Interviewer: The target is a clostridial MmcQ/YjbR family DNA-binding protein: MTVDEIKKYCIDKPMTTEEYPFGDIPICYKLNGKIFAQLYPKSDRYMITLKCSPQEGEFYRTAFPSIVVRGYHCPPVQQPYWNTVYLDNFPDNELKVMIDMAYDLVFKSFSKKVQEKLLKTIGNI

The starting binder is a nanobody, numbered sequentially rather than by an antibody scheme: QLQLVESGGGLVQAGGSMRLSCAASRNIRNYVMGWHRQAPGKQRELVAKIFIDAAEYADSVKGRFTISRDNTKNTVYLQMNSLKVEDTAVYYCAAKRFSEKYAYWGQGTQVTVSS

A model of the two together, with the target as the first chain:
């Protein structure tokens, strides 16, 4: 996926904001104040850091050795919960799955009351 | 384009149970999925909606109906328990993205509850 395609895929998720809490880079995608994706869009460091479960994280690191690694700039206690994906030649379908799972994990991390409030914000069917 | 196909409707006795299914033609992750119903001579009403694992219900079905989804099958379910004659209606599956003006609709499935 191109940088613009990745940005669009992230921002198209319901209630997502694009933010720059650390300066120009990474570009952070948040749901209700929590980051699910951190994009490094420059060609010299073309990668994305994504929220994951420890089990999901290990699965992808094993399936894509040297391409999916532990979270970039993560303290050791946080590393099981973040994967970094080097985006050169990474399959589009797998990247979309990983972004989807990152978003879903952040949504599920909120209390039931917060999730219900967010559901009302999405609007009517 | 997103296509929705309902199944599982039919005739059931009052107090019985029934499960409706809605198969989507595409990934439903970014959609609010819902069930609506329309009884003869009445306006279509929301029964339940779900996003990820957050669900809401109409007051008339709380505690009796459960909406759920299976992402691996792109399918949404409505488990209907303790059915009443008043639940007799055509049940419609609907899907809407946050940013879109219009929802997608299925063709509906008839549920008839006999006393």
């Amino acid at each position: 996926m191109t940088v613009d395609e990745i940005k669009k895929y992230c921002i198209d998720k319901p209630m997502t904001t694009e933010e720059y809490p650390f300066g120009d880079i990474p570009i952070c995608y948040k749901l209700n104040g929590k980051i699910f994706a951190q994009l490094y869009p420059k060609s010299d460091r073309y990668m994305i850091t994504l929220k994951c479960s420890p089990q999901e994280g290990e699965f992808y690191r094993t399936a894509f050795p040297s391409i999916v690694v532990r979270g970039y700039h993560c303290p050791p206690v946080q590393q099981p919960y973040w994967n970094t994906v080097y985006l050169d030649n990474f399959p589009d379908n797998e990247l979309k799955v990983m972004i989807d799972m990152a978003y879903d994990l952040v949504f599920k991390s909120f209390s039931k009351k917060v999730q219900e409030k967010l559901l009302k914000t999405i609007g009517n069917i | 384009q997103l296509q929705l196909v309902e199944s599982g409707g039919g005739l059931v006795q009052a107090g019985g149970s029934m499960r409706l299914s809605c198969a989507a033609s595409r990934n439903i992750r970014n959609y609010v999925m819902g069930w609506h119903r329309q009884a003869p001579g009445k306006q279509r009403e929301l029964v339940a909606k779900i996003f990820i694992d957050a669900a809401e219900y109409a007051d008339s079905v709380k505690g009796r109906f459960t909406i759920s989804r299976d992402n691996t099958k792109n399918t949404v379910y409505l488990q209907m328990n303790s059915l009443k004659v008043e639940d007799t209606a055509v049940y419609y599956c609907a899907a809407k993205r946050f940013s879109e003006k219009y929802a997608y609709w299925g063709q509906g499935t008839q549920v008839t509850v006999s006393s």

Where do they meet?

Designer: On the target's helical stretches from Asp100 to Ile122, its tail through Ile125, and a patch from Asp12 to Met15. Every structure and binding verdict here is a prediction from a modelled interface, not a measurement.

Interviewer: The binder's Phe51, in CDR2, rests against target Pro14, Tyr103, Phe107 and Ile122. Should F51S go into affinity maturation?

Designer: No; it is predicted to undermine binding severely. The variant finds no reliable placement, probably because small, polar serine leaves that hydrophobic patch unfilled.

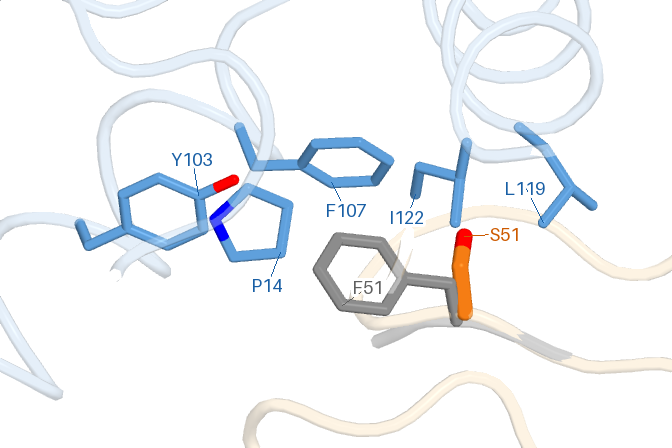
F51S overlaid on the parent's pose, with the old side chain gray, the new one orange, and target residues including Pro14, Tyr103, Phe107 and Ile122 blue. These views use one predicted model apiece and draw its polar contacts as dashes; the discussion ignores those that don't recur across predictions.

Interviewer: Arg29 in CDR1 forms salt bridges with target Asp100 and Asp104. Does R29H favour binding or disfavour it?

Designer: Favours it, in the model, so it enters the parent sequence. Histidine still touches both aspartates and hydrogen-bonds to target Lys13 and Asp104. A mostly neutral ring that can donate and accept hydrogen bonds may suit these mixed charges better.

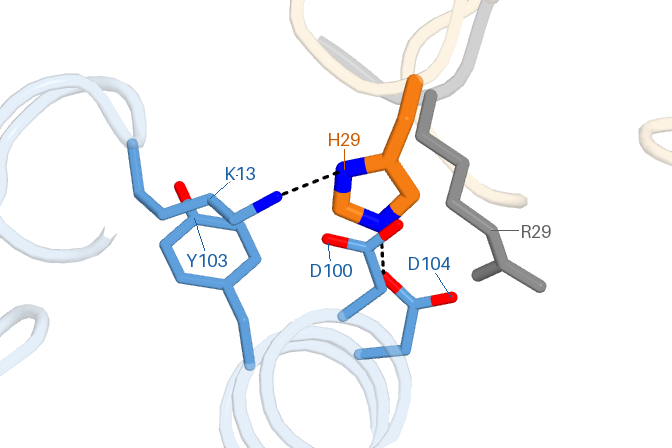
R29H with target Lys13, Asp100, Tyr103 and Asp104.

Interviewer: Back to binder Phe51 and its contacts with target Pro14, Tyr103, Phe107 and Ile122. Is F51Y a gain, loss, or wash?

Designer: A large predicted loss. The binder shifts, and the ring keeps only Phe107. New contacts form elsewhere, but binder Asn30 loses target Pro14, and binder Val32 loses target Leu119 and Ile125. The patch may have no room for a hydroxyl.

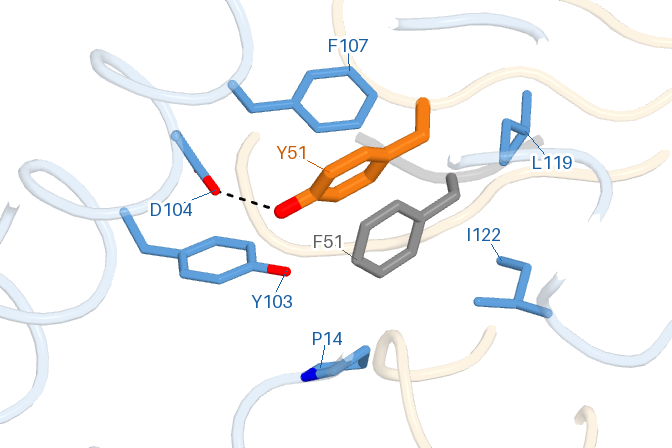
F51Y with target Pro14, Tyr103, Phe107 and Ile122.

Interviewer: Phe98 in CDR3 touches target Pro14, Met15, Thr121 and Ile122. Does F98Y make the nanobody bind better?

Designer: Yes, predicted binding goes up, and F98Y joins R29H in the parent sequence. Tyrosine keeps those contacts except Thr121, while binder Val32 loses target Leu119. This site apparently accommodates a hydroxyl, but the contacts don't explain the improvement.

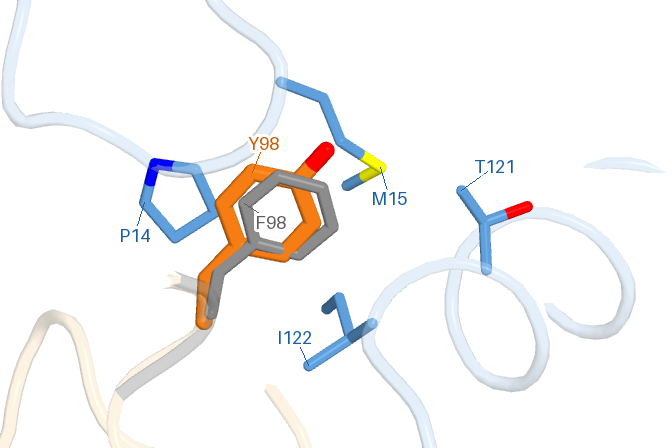
F98Y with target Pro14, Met15, Thr121 and Ile122.

Interviewer: Ile52 in CDR2 lies against target Tyr103, Asp104, Phe107 and Lys108. Should I52Y go forward?

Designer: No; modelled binding suffers badly. No dependable pose emerges, which suggests that tyrosine's bulky ring is a poor fit for this spot on the helix.

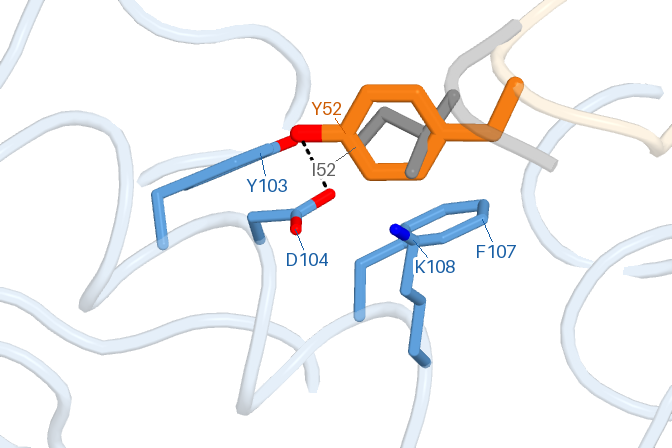
I52Y with target Tyr103, Asp104, Phe107 and Lys108.

Interviewer: Ala55 in CDR2 just grazes target Leu119. Does A55T favour binding or disfavour it?

Designer: Neither, by prediction, so alanine stays. Threonine also only grazes Leu119, as might be expected at the rim. Binder Val32 regains that leucine, while binder His29 loses target Tyr103.

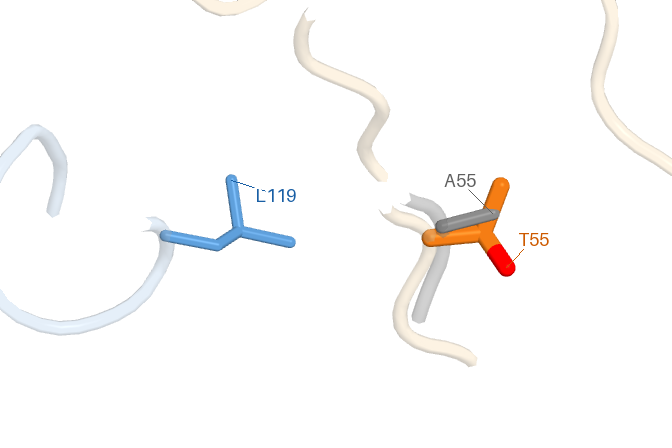
A55T with target Leu119.

Interviewer: Lys49 in CDR2 touches target Leu119 and Ile125 and hydrogen-bonds to the Gly123 backbone. K49E: gain, loss, or wash?

Designer: A heavy computed loss, with no convincing bound arrangement. Glutamate is shorter and cannot donate that hydrogen bond, which probably loosens the hold on the target's tail.

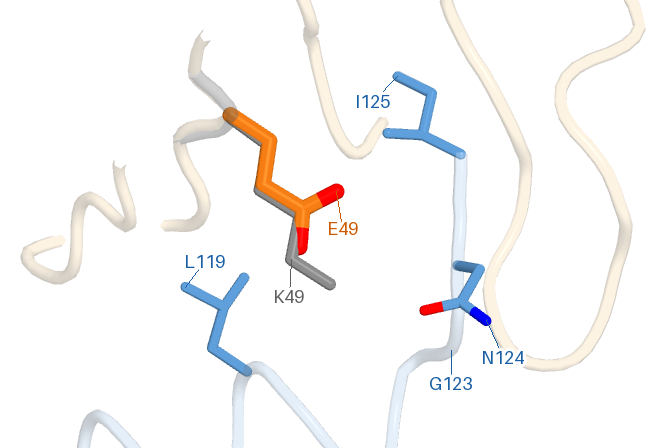
K49E overlaid on the parent's pose, with target Leu119, Gly123, Asn124 and Ile125.

Interviewer: Ala94 in CDR3 contacts target Ile125. Does A94D improve binding?

Designer: No, the variant is predicted to bind worse. Aspartate makes no lasting contact, binder Val32 trades target Ile125 for Leu119, and binder His29 loses target Tyr103 and a hydrogen bond to the Asp100 backbone. A negative charge is probably unwelcome beside the isoleucine.

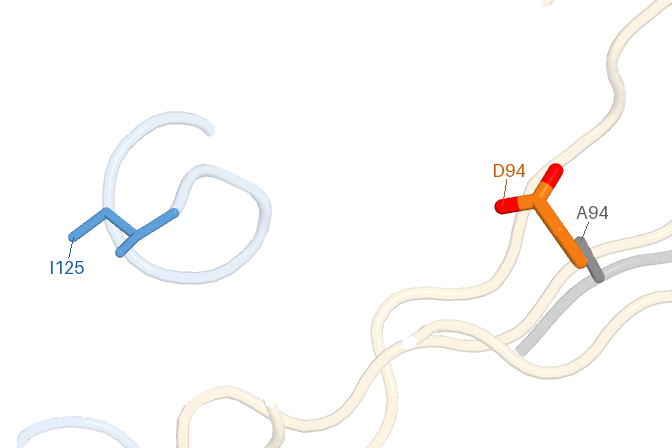
A94D with target Ile125.

Interviewer: Ser99 in CDR3 has no consistent contact with the target. Should S99K go into maturation?

Designer: Yes; it is predicted to boost binding and joins the parent sequence. Lysine has no steady partner either, so the contacts leave this gain unexplained.

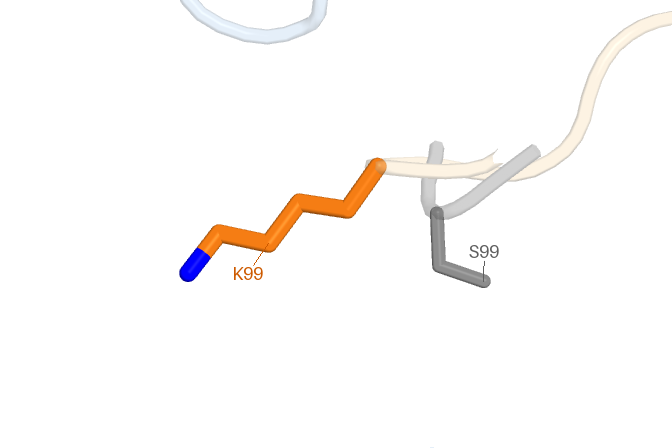
S99K, with no target residue near enough to draw.

Interviewer: Binder Ile52 sits on the target helix at Tyr103, Asp104, Phe107 and Lys108. Does I52P favour binding or disfavour it?

Designer: Strongly disfavours it, in the model. Proline keeps only Asp104 and Phe107. Binder Asp53 switches its salt bridge from target Lys112 to Lys108, and binder Asn30 loses its packing against target Lys13 and Pro14. Proline covers less of the helix and may distort the loop. Taken with I52Y, this suggests that the position depends on isoleucine's size and shape.

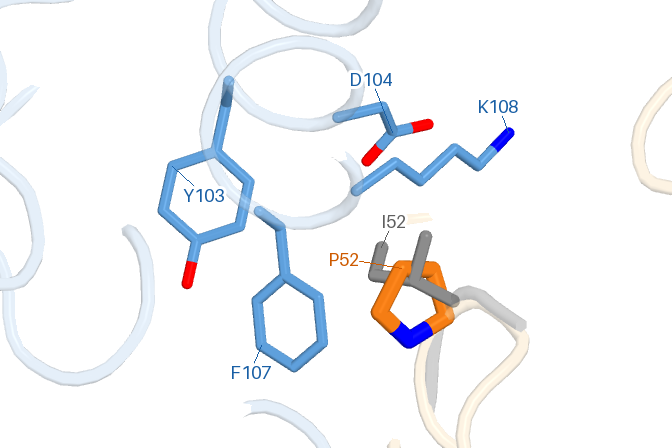
I52P with target Tyr103, Asp104, Phe107 and Lys108.

Interviewer: With S99K in the parent sequence, binder Ala55 still brushes target Leu119. Is A55T a gain, loss, or wash in this background?

Designer: A predicted wash again, and it is left out. Threonine's contact remains marginal, and binder Asp53 loses its salt bridge to target Lys112 at no evident cost.

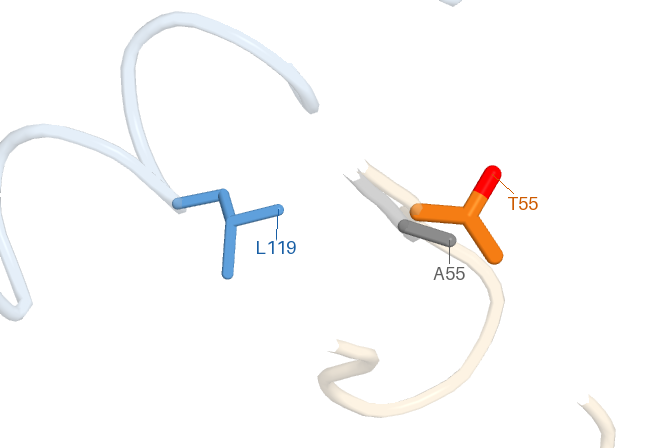
A55T beside target Leu119.

Interviewer: That Asp53, in CDR2, touches target Lys108 as well as pairing with Lys112. Does D53T make the nanobody bind better?

Designer: No, predicted binding is about the same, so aspartate stays. Threonine keeps Lys108 and exchanges the salt bridge for a hydrogen bond to target Gln115. One polar interaction may stand in for the other.

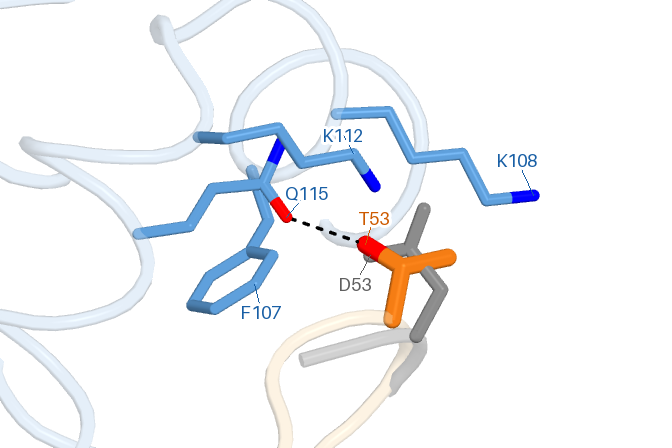
D53T with target Phe107, Lys108, Lys112 and Gln115.

Interviewer: Binder Lys49 meets target Leu119, Ile125 and the Gly123 backbone. Should K49F go forward?

Designer: No; predicted binding is far worse. The ring touches Leu119 and Gly123 but loses Ile125 and the hydrogen bond. Binder Lys96 gains a hydrogen bond to the target's Ile122 backbone, but CDR1 loses packing against target Lys13 and Pro14. Together with K49E, this suggests that position 49 needs a long hydrogen-bond donor.

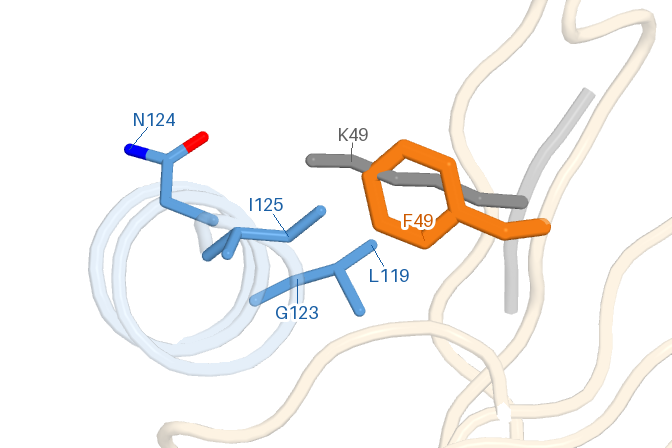
K49F with target Leu119, Gly123, Asn124 and Ile125.

Interviewer: Glu56 in CDR2 skims target Leu119 and Lys120. Does E56S favour binding or disfavour it?

Designer: Neither; modelled binding seems unaffected, and the parent sequence keeps glutamate. Serine skims only Leu119, and binder Asp53 again loses its salt bridge. The position appears peripheral.

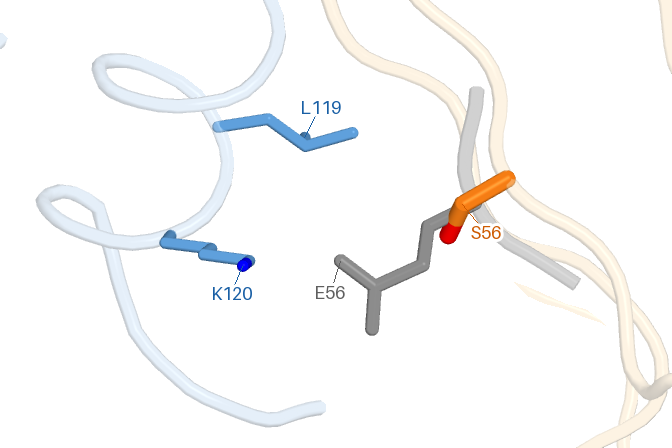
E56S with target Leu119 and Lys120.

Interviewer: Binder Phe51 spans target Pro14, Tyr103, Phe107 and Ile122. F51I: gain, loss, or wash?

Designer: A large loss, by prediction. Isoleucine reaches target Pro14, Phe107 and Leu119, but the binder shifts, and its Val32 and His36 lose their contacts with target Ile125. With serine and tyrosine also faring badly, the site seems to need both phenylalanine's shape and its nonpolar character.

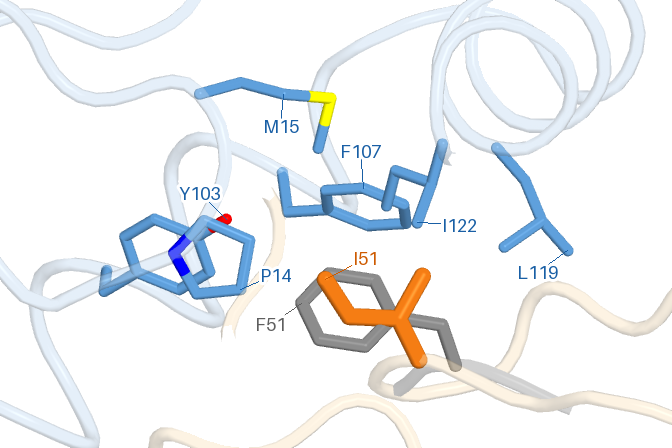
F51I with target Pro14, Tyr103, Phe107, Leu119 and Ile122.

Interviewer: Ala54 in CDR2 nestles against target Phe107, Gln115 and Leu119. Does A54G improve binding?

Designer: No, the variant is predicted to bind far worse, with no trustworthy pose. Removing the methyl group may leave a gap and loosen the loop.

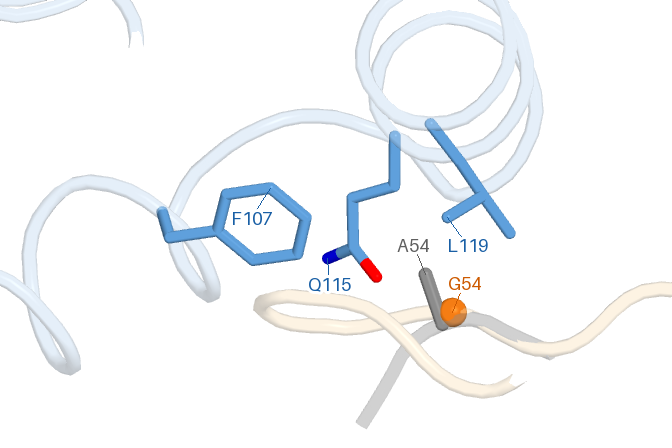
A54G overlaid on the parent's pose, with target Phe107, Gln115 and Leu119.

Interviewer: Which design comes out best?

Designer: The one with the substitutions R29H, F98Y and S99K, predicted to bind far better than the start: QLQLVESGGGLVQAGGSMRLSCAASRNIHNYVMGWHRQAPGKQRELVAKIFIDAAEYADSVKGRFTISRDNTKNTVYLQMNSLKVEDTAVYYCAAKRYKEKYAYWGQGTQVTVSS

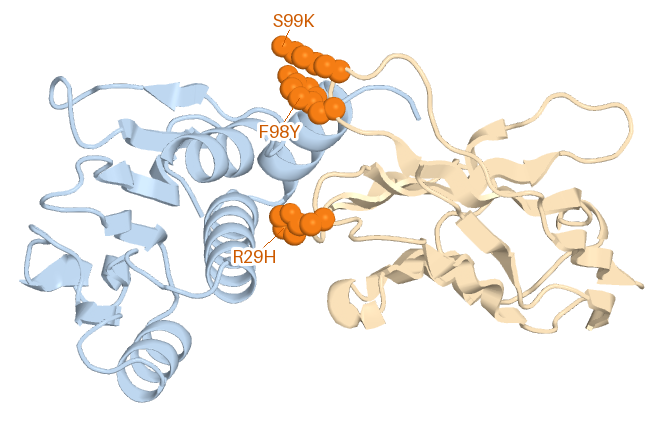
The final complex, with the target pale blue, the binder pale orange and the substituted side chains as orange spheres.

Interviewer: What does this target want from a binder?

Designer: The predictions favour a closely fitted hydrophobic core of binder Phe51, Ile52 and Ala54 around target Phe107, with binder Lys49 donating a hydrogen bond to the target's tail. They prefer histidine at binder position 29, tyrosine at 98 and lysine at 99, and tolerate small polar residues at 53, 55 and 56. They argue against reshaping the core, removing the donor at 49, or placing an acid at 94.